Side-chain changes in a minibinder for ribosomal protein uL24

A methionine on one strand of the target, bacterial large ribosomal subunit protein uL24, lies against both a tyrosine and a leucine of an 82-residue minibinder. The surrounding site mixes nonpolar side chains with lysines and arginines. All structures and binding changes here are computed by a model, not measured.

Target sequence: MKIKTGDKVKVLSGREEVKGKVGKVIQVMHNKKSKKDYVVVEGVNMRKKHIRAGRGQAGQIVELPAPIHISNVMLIDPKTNKPTRVSYTQEGGEKKRIAKKSGEFLD

Starting binder: GEYDLENLFPVAPSKDGKYLFGYILLKSGKIYLAAKDRKTGEIYILEEPYDPDNPDFSKFDEDDKVYRLNEEEFKKKVKELQ

A model of the two together, with the target as the first chain:
């Protein structure tokens, strides 16, 4: 899994309001069958949604970060604080993520 | 399963703290916003999907209709929407 909850990411593409923004991943949507992966990034791609309350109650307007396709974000290396691609290695029988340029473990 | 049901609602509570929100990704690639009432356990799924492959932010200000479900009905509804 390339991007995990808790990772810091930069948005590489999209609308100008969103492009270039950095934030923490708070949800990862990984569907092996569809092979489409999305992330929700705190404070990024914010939307207003009208949520209907229960019976007899007024609805609420909330602001939520909307999903971004994983191809549109890049992981920020926590040690260098720069965008990095992710590669993998097997250490102790586990597949572990490493920052491609720095070689540092991300897990 | 294809979903981590324990973490379906990680996004944020509403301002008054009543609801928890999360997104459901279907096999079709469609995404639905869901909310859980923290007090009653009732789950709401917005009927109108968000299309992340063609994001039109102006459409997110529209009112949405919701399914109102208990946990068992929620699991069934998610399967039906696949």

Each candidate mutates the working design, the best binder so far, and is compared with it.

1. Problem: Binder loop residue D16 hydrogen-bonds to target Q60. Binder strand residue Y23 rests on target M29, V40, P65 and P67 and hydrogen-bonds to target Q27 and P65. What does D16H+Y23L do? Solution: The pair is predicted to weaken binding greatly, and no reliable pose emerges. Losing the tyrosine ring may be responsible, but the two mutations are not separated.

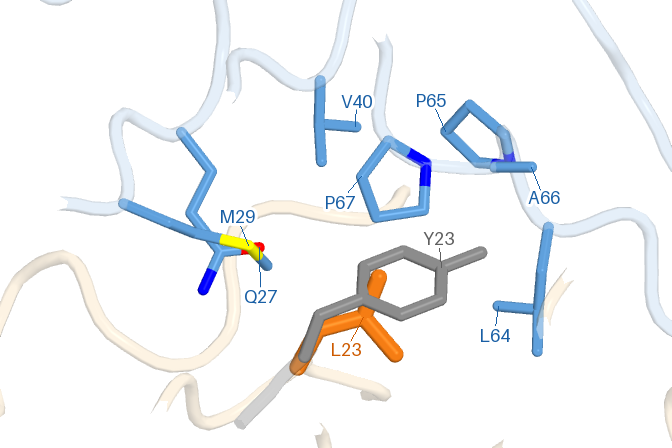
Y23L, with the old side chain gray, the new one orange and target residues, including M29, V40, P65 and P67, blue. Each close-up shows one of several predicted models, with close polar atoms joined by dashes; a bond that most other predictions lack is treated as absent in the text.

2. Problem: In a binder loop, K65 grazes target R52. What follows from K65H? Solution: Predicted binding is about the same. The histidine has no lasting contact, suggesting that this position contributes little.

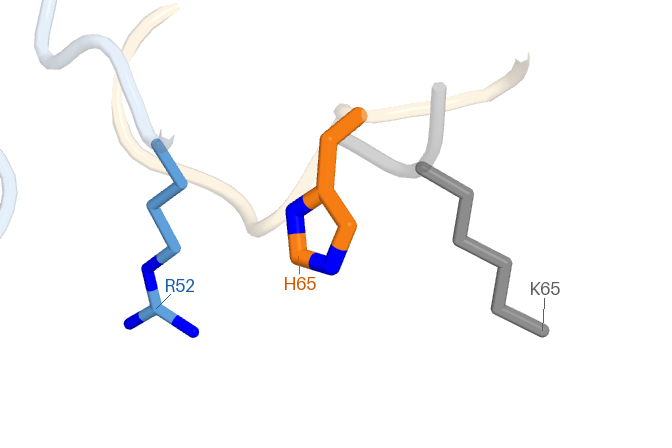
K65H near target R52, with the old binder overlaid on the new pose.

3. Problem: Y23R replaces the binder ring lying on target M29, V40, P65 and P67. How does it fare? Solution: Binding is predicted to weaken sharply, with no dependable pose. A flexible, charged side chain probably suits this nonpolar patch poorly.

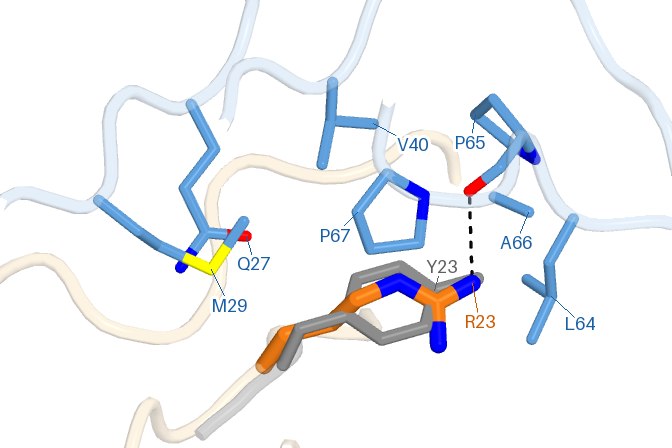
Y23R among target M29, V40, P65 and P67.

4. Problem: Binder strand residue L33 sits against target K49 and L64. What is the effect of L33Y? Solution: It is predicted to weaken binding greatly. The model cannot place the binder with confidence, perhaps because tyrosine is too bulky for this space.

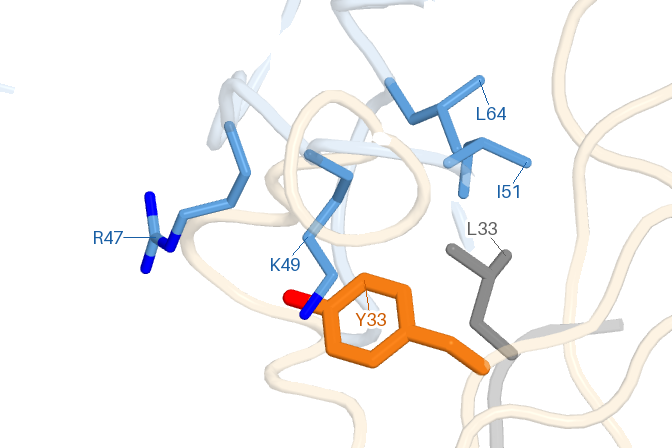
L33Y overlaid on the earlier pose, with target R47, K49, I51 and L64.

5. Problem: Binder loop residue F60 leans on target R47. What happens with F60V? Solution: Predicted binding hardly moves. Valine makes no persistent contact, and binder D64 loses its salt bridge to target K49, so both interactions seem dispensable here.

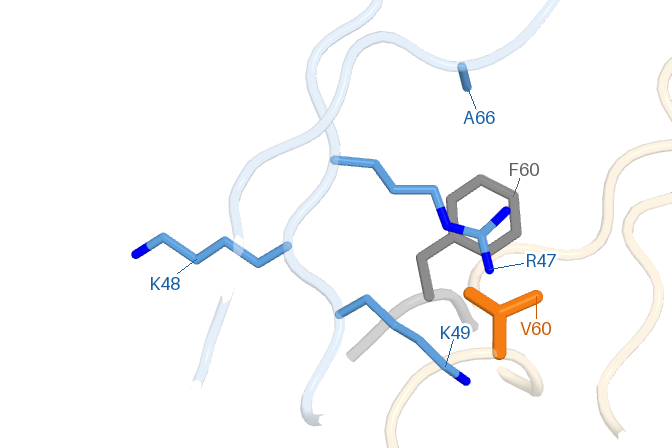
F60V beside target R47, K48, K49 and A66.

6. Problem: E2, in the binder's first helix, has no stable target contact. Does E2D matter? Solution: The model predicts essentially unchanged binding. A few contacts shift elsewhere, but aspartate keeps the charge and also stays out of the interface.

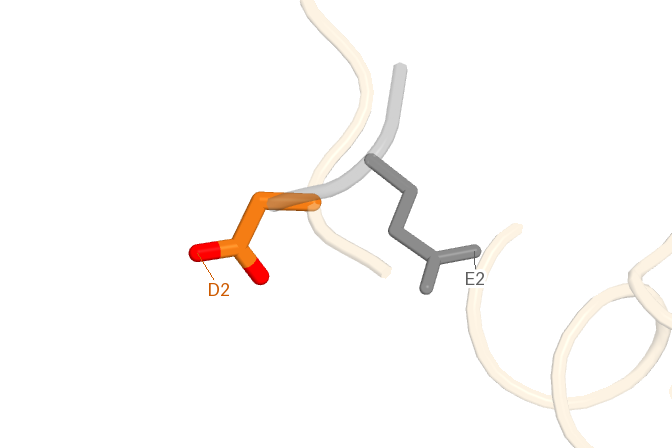
E2D, with the old binder overlaid on the new pose and no target residue near enough to draw.

7. Problem: Binder strand residue L46 touches target I51, and binder loop residue D63 hydrogen-bonds to target H50. What does L46N+D63P do? Solution: It is predicted to strengthen binding and becomes the working design. The asparagine has no consistent contact, while the proline meets target R52 and binder D61 reaches target H50. Proline may steady the loop, though this candidate alone cannot apportion the credit.

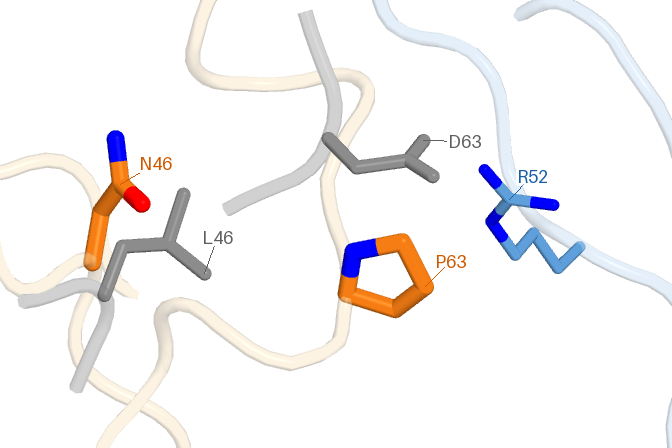
L46N+D63P with target R52, the old binder overlaid on the new pose.

8. Problem: Binder strand residue L25 nestles among target M29, H30, N31 and Y38, with a backbone hydrogen bond to that asparagine. How does L25K fare? Solution: A large weakening of binding is predicted, and no trustworthy pose results. Partly burying a charge in place of leucine is a likely cost.

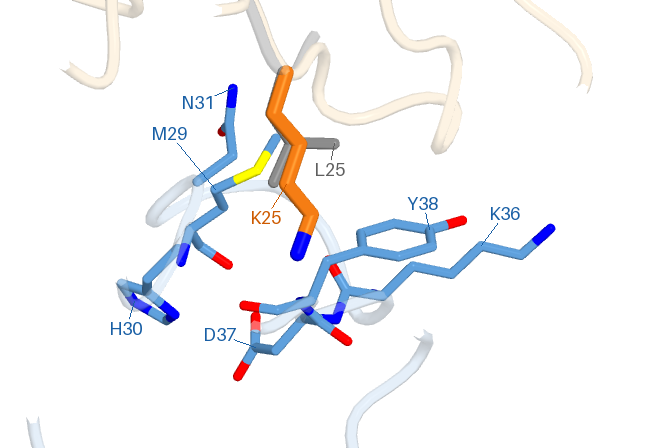
L25K overlaid on the earlier pose, near target M29, H30, N31 and Y38.

9. Problem: P13, on the binder's first strand, lacks any lasting target contact. What comes of P13V? Solution: The mutation is predicted to strengthen binding and is carried forward. Valine finds no regular partner either, but binder V11, F60 and E62 gain contacts with target Q27, R47 and K49, respectively, while binder V11 leaves target P65. The benefit may be indirect, since valine suits a strand better than proline.

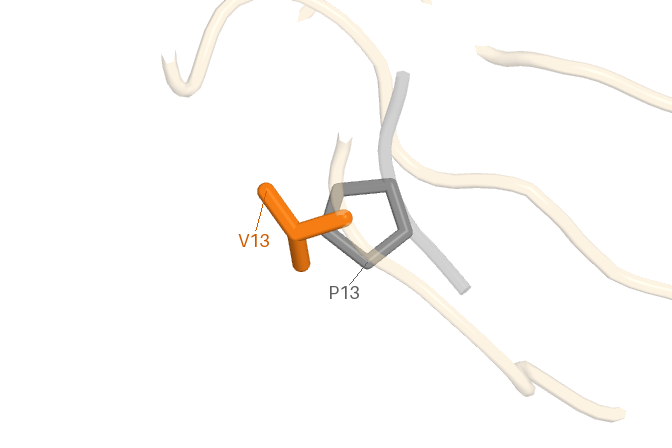
P13V, with no target residue close enough to show.

10. Problem: On the same strand, binder P10 forms a backbone hydrogen bond with target Q27. What does P10I change? Solution: Predicted binding stays about level, so proline remains. Isoleucine keeps the bond, which presumably depends little on the side chain.

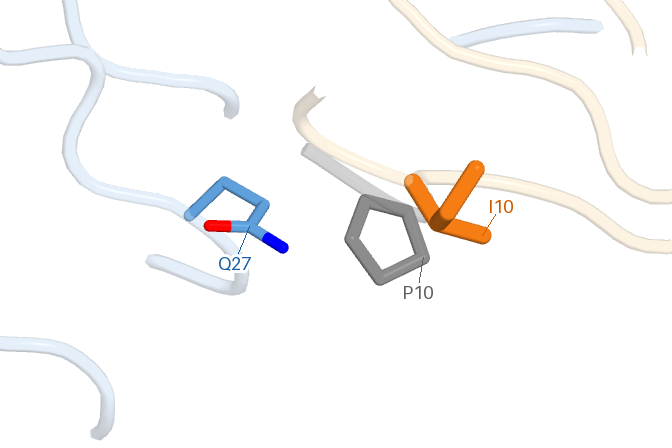
P10I next to target Q27.

11. Problem: Binder loop residue S14 only brushes target Q60. What is expected of S14Y? Solution: It is predicted to weaken binding severely. Tyrosine settles on no partner and, despite some gains elsewhere, binder F9 loses target Q27, V28 and M29. The bulky ring may displace the neighbouring strand.

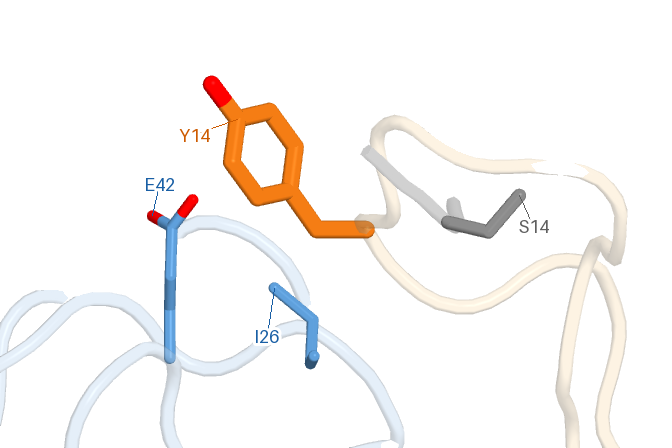
S14Y with target I26 and E42, the old binder overlaid on the new pose.

12. Problem: Binder loop residue K27 lies against target K33. How does K27Q compare? Solution: Binding is predicted to strengthen, and the mutation joins the working design. Glutamine keeps the contact, and binder D61 gains a hydrogen bond to target H50. Removing a positive charge beside a lysine plausibly eases repulsion.

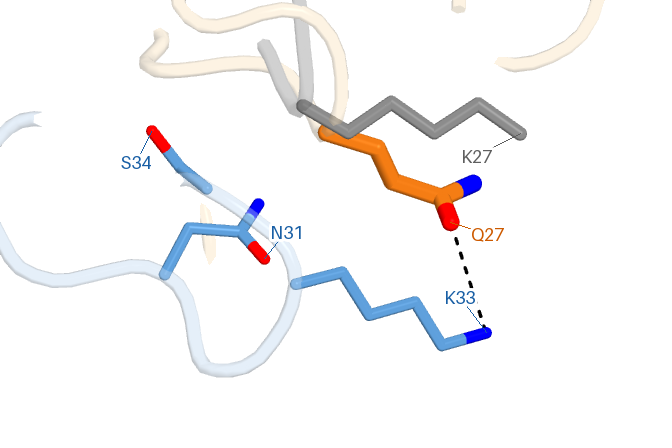
K27Q alongside target N31, K33 and S34.

13. Problem: Binder loop residue P52 fits against target Y38 and P67. What results from P52F? Solution: This candidate is predicted to weaken binding. Phenylalanine touches only target Y38, and binder V11 and Y19 lose contacts elsewhere. Compact, rigid proline probably seats the binder better.

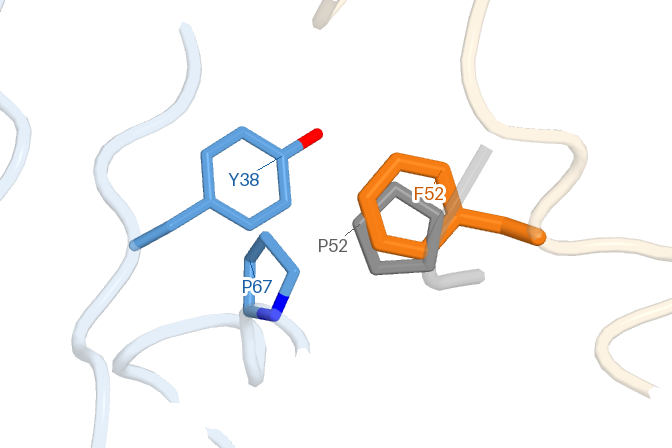
P52F with target Y38 and P67.

14. Problem: Binder Q27 contacts target K33, while binder strand residue A35 skims target I51. What does Q27M+A35L do? Solution: Together they are predicted to weaken binding. Methionine still meets target K33, leucine only grazes target K49 and I51, and binder V11, Y19 and P52 each lose a contact. Added bulk may shift the fit, but neither mutation can be blamed alone.

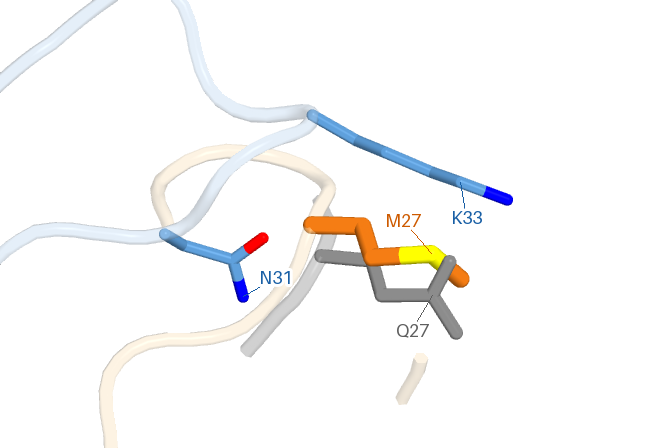
Q27M near target N31 and K33.

15. Problem: Binder strand residue Y19 covers target I51 and Q60. What is the effect of Y19E? Solution: Weaker binding is predicted. Glutamate scarcely reaches target I51 and Q57, and binder F9 and P10 lose contacts, though others form. The ring's packing appears more useful here than a negative charge.

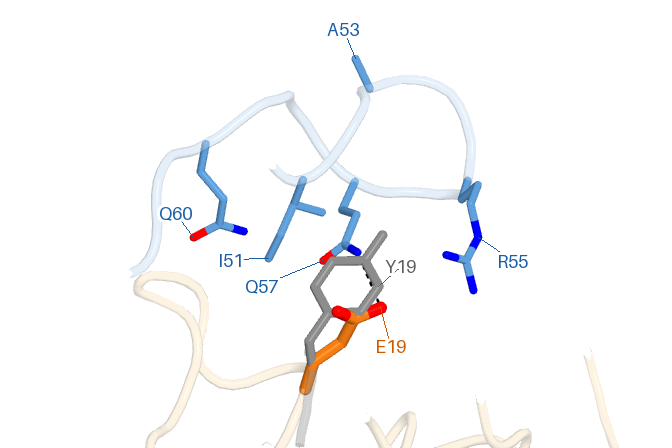
Y19E near target I51, Q57 and Q60.

16. Problem: Binder loop residue P63 rests on target H50 and R52. What happens when P63D restores aspartate? Solution: The reversal is predicted to weaken binding. Aspartate merely brushes target K49, and binder Y19, P52 and D53 each lose an interaction. This isolates position 63 and supports a contribution from proline in candidate 7.

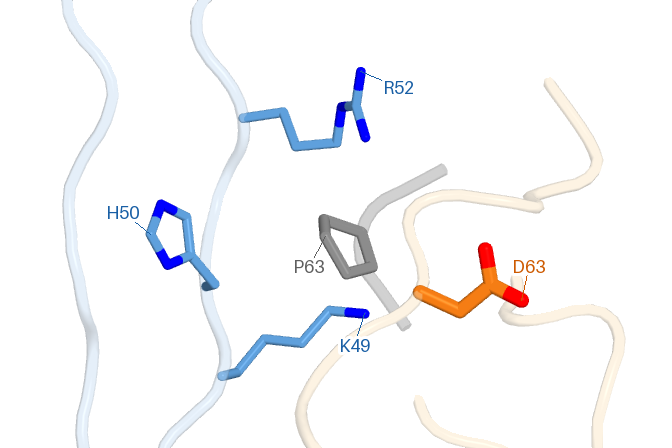
P63D beside target K49, H50 and R52.

The best design is candidate 12, which carries P13V+K27Q+L46N+D63P. It is predicted to bind far more strongly than the start, with a confidently modelled interface.

Final binder: GEYDLENLFPVAVSKDGKYLFGYILLQSGKIYLAAKDRKTGEIYINEEPYDPDNPDFSKFDEPDKVYRLNEEEFKKKVKELQ

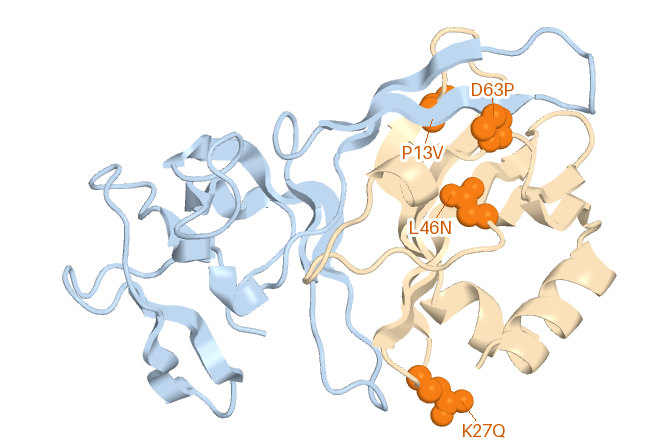
The final complex, with the target pale blue, the binder pale orange and side chains that differ from the start as orange spheres.

Against this target, the predictions favor a nonpolar strand face with closely fitted side chains. Binder Y23 supplies a ring over target M29, V40 and P67, binder Y19 another on target I51, and binder L25 and L33 supply leucines against target M29 and L64, respectively. Binder F9, V11, F21 and I31 extend this face, while binder D53 and D64 form salt bridges with target K36 and R52, although none of these six is varied.

Around that face, the predictions favor proline at binder positions 52 and 63, valine at 13 and neutral glutamine at 27. They disfavor charge at binder positions 19, 23 and 25, aspartate at 63, and aromatic bulk at 14, 33 and 52.